The binder covers a patch of a cupin domain-containing protein where a partly acidic loop runs into a short helix, next to a second helix and the loop that ends the chain. The binder is a helical minibinder of 85 residues.

Target sequence: MPVSKPSELPKGGGGRWPASGSGFRSAHWGDMEVGYTTTEPVDCTPGYQGLPGGVCPCPHYGYVFKGRLRAIYPGTDLPDEVAATGDVYFFPAGHSLIYEEPSEVLEINPAAALQQVMAHFESLAGTGRLAVDGG

Starting binder: GSESAAKAFYYYMMMMSDPEAKKIVEESVKESKDPETFLKKVMKKLKKLVKSPETKKILDELEKDKVFRNLLKSTYRLMKKAAAQ

The binder's first helix makes most of the starting contacts, reaching target residues from Glu40 to Gln49 and from Phe121 to Leu130. Its second and fifth helices meet target Glu40, Pro41 and Val42, while its third touches target Val132. All structures and outcomes here are computed, and laboratory measurements could tell a different story.

Each design makes one or two replacements in the current lead, meaning the best design so far, and is compared with it. The starting binder is the first lead.

## Design 1

Binder Glu3 grazes target Gly50 and Leu124, and Met13, in the first helix, rests on target Val42. What do E3S and M13L do together?

Result: The pair is expected to hurt. The variant cannot be placed reliably on the target, so contacts offer no explanation, and neither replacement can be singled out.

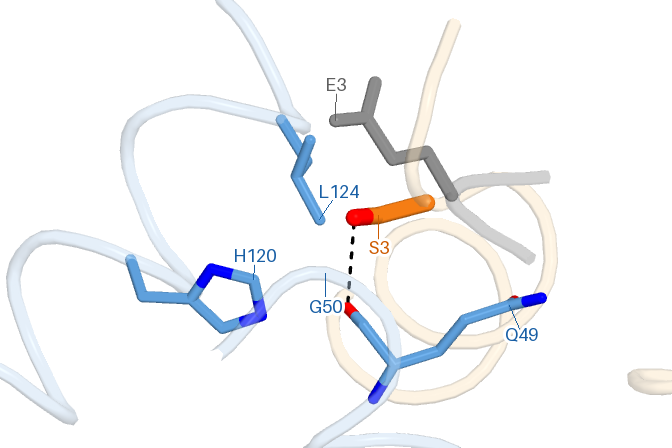
E3S, with the old side chain in gray, the new one in orange, and target Gln49, Gly50, His120 and Leu124 in blue. Throughout, dashed lines are the polar contacts of just the one model drawn; the text follows the consensus of the predictions, so the two can differ.

## Design 2

Binder Phe9 lies against target Cys44, Pro46 and Gly47, while Leu78, in the fifth helix, meets target Pro41 and Val42. How does F9K with L78I fare?

Result: It is predicted to bind worse, and its position is uncertain. Putting a charge on a largely nonpolar patch is a plausible cost, although the altered branching at position 78 may also contribute.

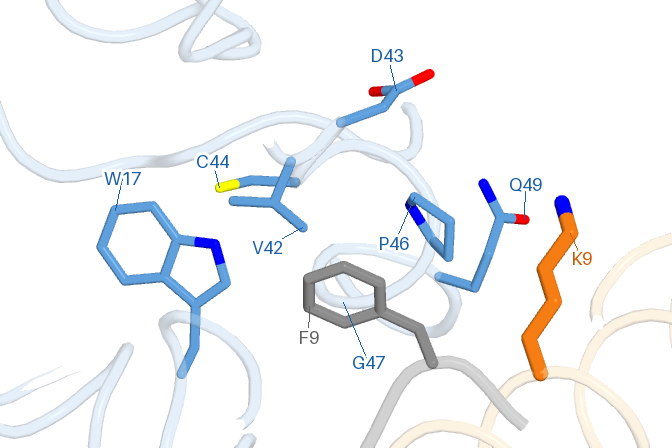
F9K near target Val42, Cys44, Pro46 and Gly47.

## Design 3

Binder Ala6, in the first helix, touches target Gly47 and Gln49 and shares a backbone-to-backbone hydrogen bond with target Pro46. What happens when A6G removes its methyl group?

Result: Predicted binding is about unchanged, and the current lead stays. Glycine could make the same backbone bond, but the modelled complex is too uncertain to confirm this.

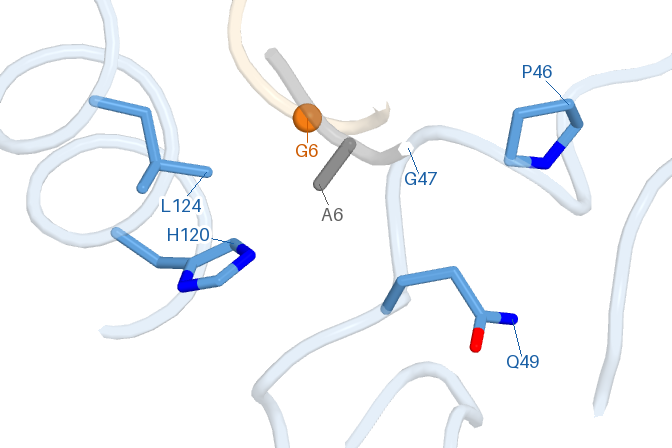
A6G beside target Pro46, Gly47 and Gln49.

## Design 4

Binder Val67, in the fifth helix, has no consistent contact with the target. What is the effect of V67F?

Result: The predicted effect is strongly positive, and this becomes the current lead. Phe67 makes no lasting target contact either, but binder Lys22 gains a salt bridge to target Glu40. The larger side chain may adjust how the binder's helices pack, though the contacts do not establish a cause.

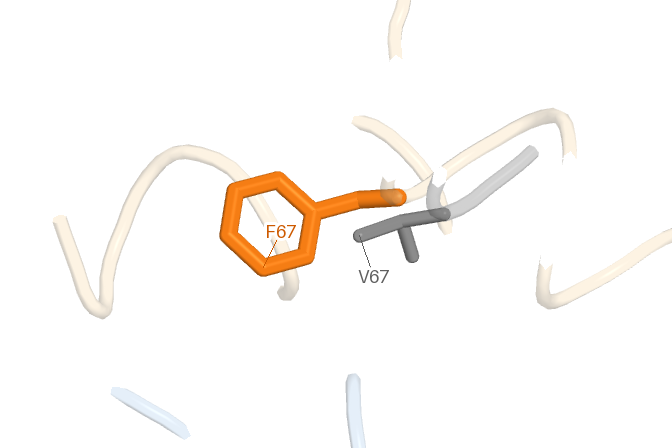
V67F, with no target residue near enough to draw.

## Design 5

In the current lead, binder Ser2 touches target Gln49 and binder Lys51 touches target Asp133, both from loops. What follows from S2P with K51D?

Result: This is expected to be a much weaker binder, with no dependable placement. Asp51 might repel target Asp133, or proline might constrain the start of the binder, but the two effects cannot be separated.

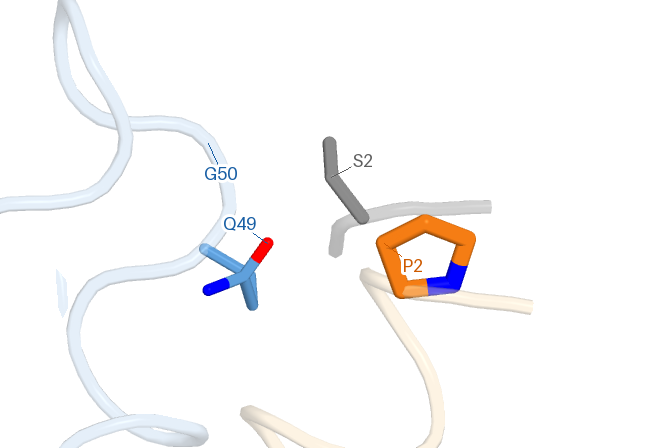
S2P next to target Gln49 and Gly50.

## Design 6

Binder Thr55, in the fourth helix, brushes target Arg129, Leu130 and Ala131. What if T55G accompanies S2P, which again replaces the serine beside target Gln49?

Result: The pair is computed to be highly unfavorable, and no clear binding arrangement emerges. Proline is a suspect because Design 5 shares it, but glycine could also loosen the fourth helix.

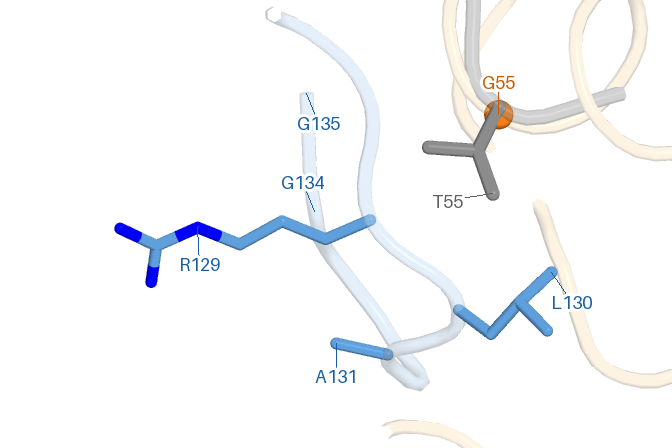
T55G, overlaid on the earlier design's pose, near target Arg129, Leu130 and Ala131.

## Design 7

Binder Ala5, in the first helix, lightly contacts target Pro46 and Gln49, and Met79, in the fifth, lies on target Glu40 and Pro41. How do A5W and M79Y affect binding?

Result: They are expected to hurt greatly. Either aromatic ring might crowd the interface, but without a trustworthy structure this remains a guess.

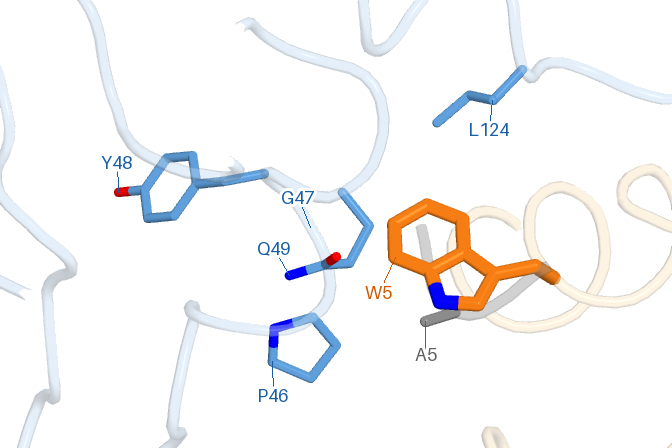
A5W, overlaid on the earlier design's pose, with target Pro46, Gly47, Tyr48 and Gln49.

## Design 8

Binder Phe9 now sits against target Cys44, Pro46, Gly47 and Phe121, while Tyr11, on the same helix, skims target Gly128 and Leu130. What comes of F9V with Y11W?

Result: The variant is predicted to bind far worse, and its contacts are unresolved. Valine probably covers less of the patch than phenylalanine, though tryptophan may share the blame.

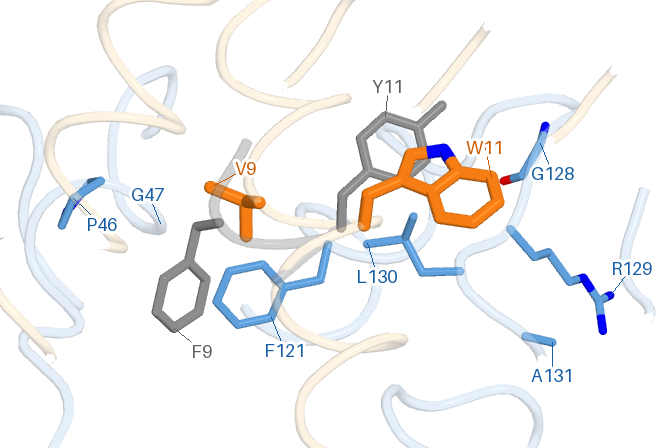
F9V and Y11W, overlaid on the earlier design's pose, with target Pro46, Gly47, Phe121, Gly128 and Leu130.

## Design 9

What happens when F9E alone replaces the binder ring that meets target Cys44, Pro46, Gly47 and Phe121?

Result: The predicted effect is strongly negative, and this time it belongs to position 9. No reliable complex is obtained. Glutamate is costly to bury, and the losses with lysine and valine also fit a need for a large nonpolar side chain here.

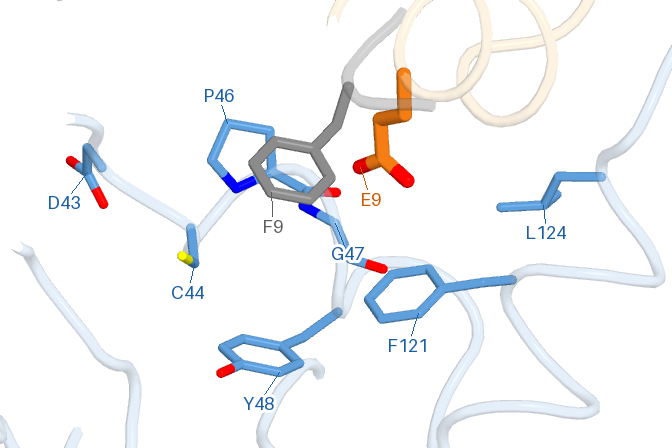
F9E, overlaid on the earlier design's pose, among target Cys44, Pro46, Gly47 and Phe121.

## Design 10

Binder Thr55 only just reaches target Arg129, Leu130 and Ala131. How does T55Y compare?

Result: It is computed to be unfavorable. Tyr55 does settle against target Leu130, so the contacts do not explain the loss. Closer packing at one position need not improve the whole design.

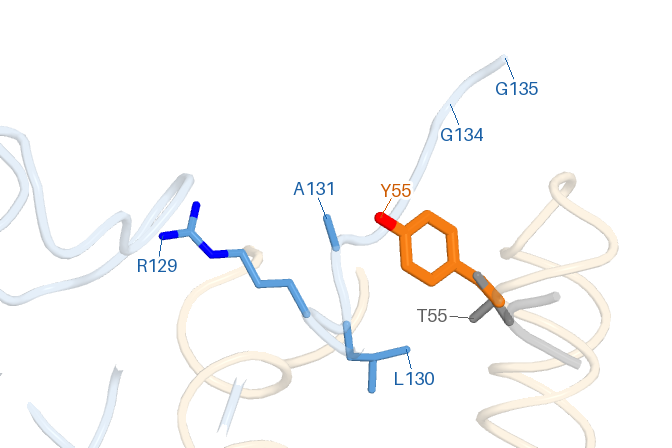
T55Y beside target Arg129, Leu130 and Ala131.

## Design 11

Binder Tyr12, in the first helix, leans on target Val42. What does Y12M do?

Result: A weaker binder is expected. Met12 hardly reaches Val42, and the binder shifts. It gains contacts, including a backbone hydrogen bond from its Met16 to target Glu40, but its Phe9 leaves target Pro46 and the Lys22 salt bridge disappears. The tyrosine ring may help hold the helix in place.

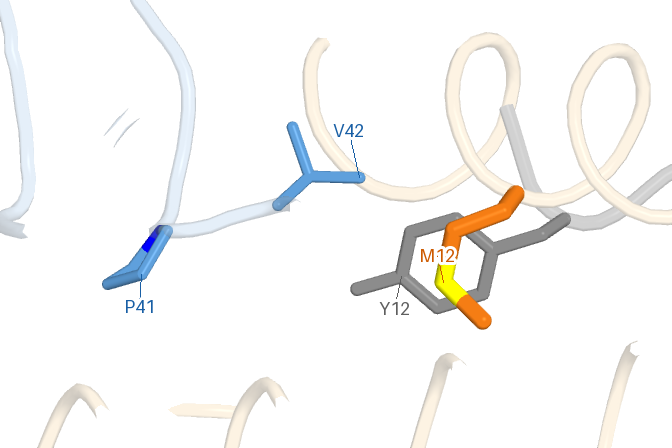
Y12M by target Pro41 and Val42.

## Design 12

In the binder's second helix, Glu20 has no regular target partner, and Glu26 sits near the like charge of target Glu40. What is the effect of E20D with E26H?

Result: The pair is predicted to bind worse. His26 touches and hydrogen-bonds to Glu40, but the binder moves. Its Lys7 gains contacts with target Thr127, Arg129 and Leu130, while its Ser2 leaves target Gln49, its Leu59 leaves Leu130, and the Lys22 salt bridge breaks. The rearrangement may outweigh the relief of repulsion, and either replacement could cause it.

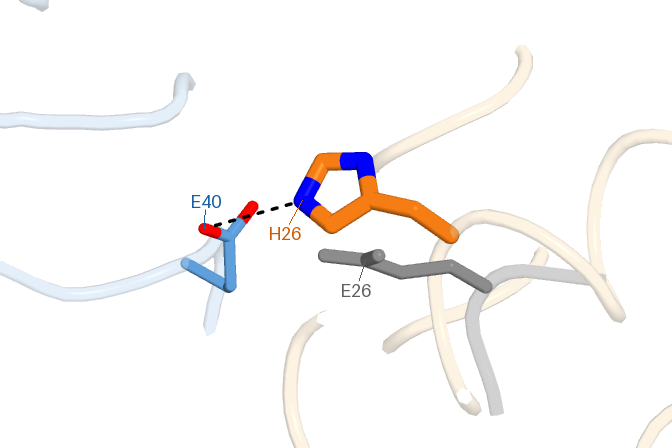
E26H with target Glu40.

## Design 13

How does T55D change things at the binder threonine that grazes target Arg129, Leu130 and Ala131?

Result: The replacement is expected to hurt. Asp55 keeps no consistent target contact, and binder Lys22 loses its salt bridge to target Glu40. Aspartate's poor fit in helices, or repulsion from target Asp133, could be responsible.

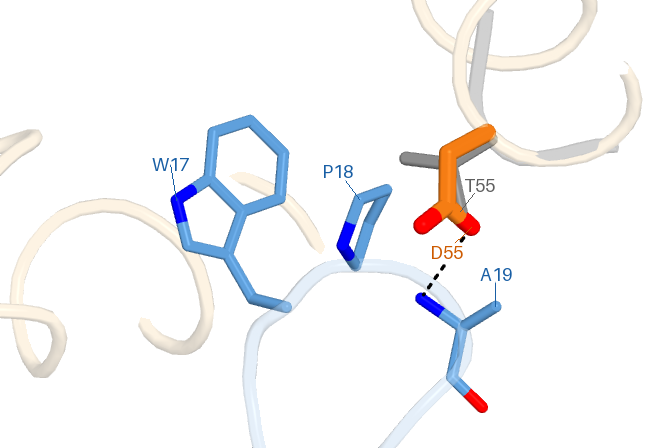
T55D, with the old binder overlaid on the new pose, and target Trp17, Pro18 and Ala19.

## Design 14

Binder Met16, in the first helix, lies against target Glu40. What happens when M16K puts a positive charge there?

Result: This is computed to be very unfavorable, and the binder has no well-defined position. Methionine's nonpolar packing may matter more here than any attraction to the nearby acid.

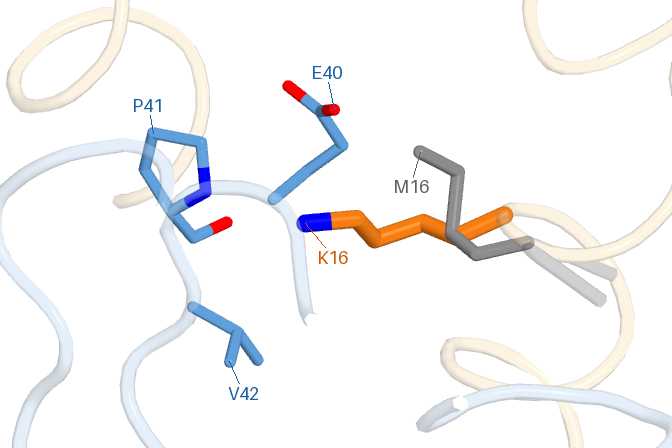
M16K near target Glu40, Pro41 and Val42.

## Design 15

Binder Glu26 still lies close to target Glu40, acid beside acid. What does E26K do?

Result: It is predicted to bind better and becomes the current lead, keeping V67F. Lys26 rests against Glu40 and forms a salt bridge with it, while binder Lys22 loses its own. Since one bridge replaces another, the gain may come largely from removing repulsion. His26 also removes that charge, but comes with a second replacement and a shifted binder.

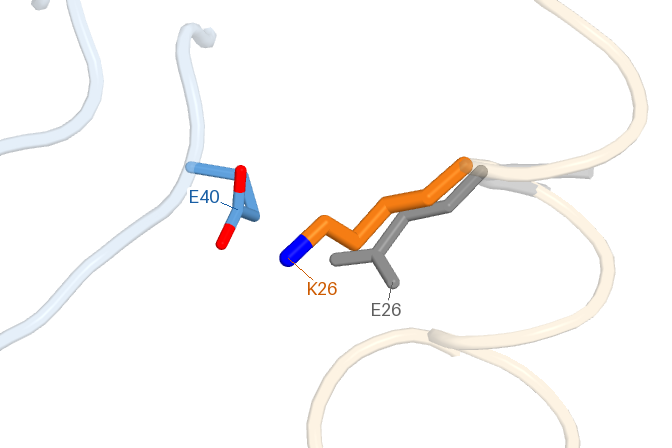
E26K with target Glu40.

## Design 16

Binder Lys7, in the first helix, contacts target Thr127. How does K7P fare?

Result: A much weaker binder is expected. Pro7 meets target Leu124, and binder Ala5 trades packing against target Gln49 for a hydrogen bond from its backbone. These modest changes hardly explain the loss. More likely, proline, which lacks a backbone amide hydrogen, disturbs the main binding helix.

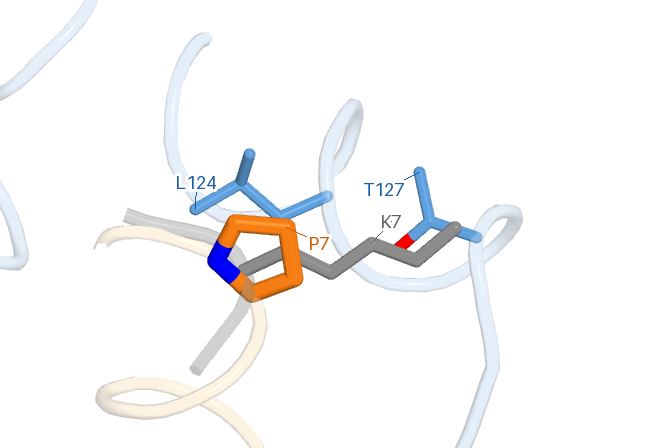
K7P near target Leu124 and Thr127.

## Design 17

Binder Tyr11 brushes target Gly128, and binder Thr55 now hydrogen-bonds to the backbone of target Ala131. What do Y11L and T55K do together?

Result: The pair is expected to help, and both replacements are kept. Leu11 still only skims Gly128, and Lys55 lightly touches target Ala131 and Asp133. The binder shifts, bringing its Tyr10 against target Ala19 and Leu124. That packing may explain the gain, and lysine may suit the acidic Asp133, but neither replacement can be credited alone.

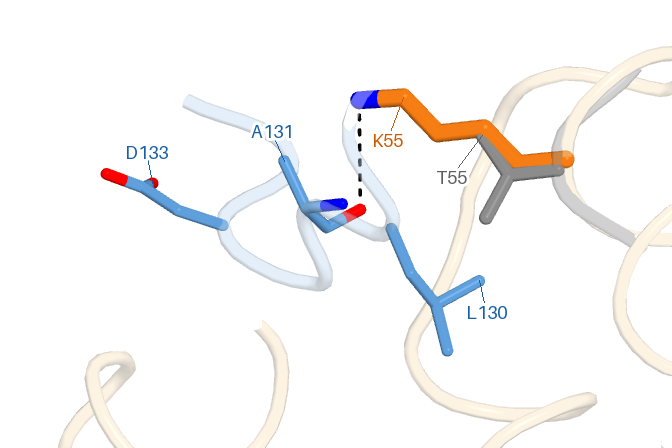
T55K beside target Leu130, Ala131 and Asp133.

## What the predictions favor

The best design overall carries Y11L, E26K, T55K and V67F, and is predicted to bind far better than the start, with a confidently modelled interface.

Final binder: GSESAAKAFYLYMMMMSDPEAKKIVKESVKESKDPETFLKKVMKKLKKLVKSPEKKKILDELEKDKFFRNLLKSTYRLMKKAAAQ

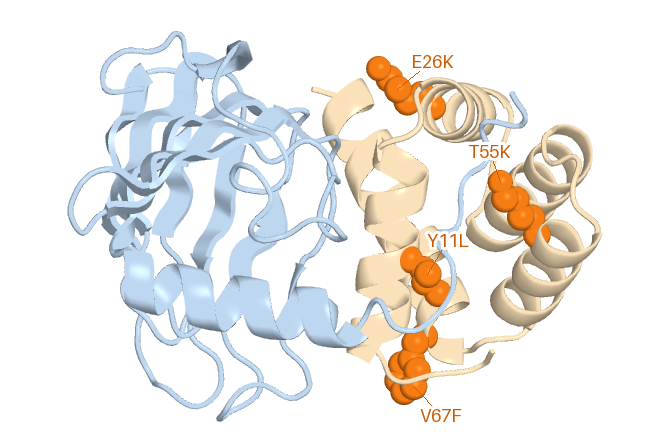
The final complex, with the target in pale blue, the binder in pale orange, and side chains that differ from the start as orange spheres.

The predictions favor an intact first helix as the center of the interface. Binder Phe9 has the clearest support, as a large nonpolar ring against target Cys44, Pro46, Gly47 and Phe121. A small residue at binder position 6 suits the backbone hydrogen bond to target Pro46. Binder Tyr10 covers target Ala19, Leu124 and Ala125, although it is never varied.

Along target Glu40 to Val42, the models favor tyrosine over methionine at binder position 12, methionine over lysine at 16, and lysine at 26 to pair with Glu40. Binder Met13, Leu78 and Met79 add nonpolar packing, but are replaced only in pairs, so their separate needs are uncertain. Phenylalanine at binder position 67 is favored without a lasting target contact, and Leu11 and Lys55 are favored together.

The predictions argue against proline at binder position 7, charge at 9, an acid at 26, and tyrosine or aspartate at 55. They also suggest that a positive charge near target Glu40 needs the right position: lysine is expected to help at 26, where it replaces an acid, and to hurt greatly at 16, where it replaces a packed methionine.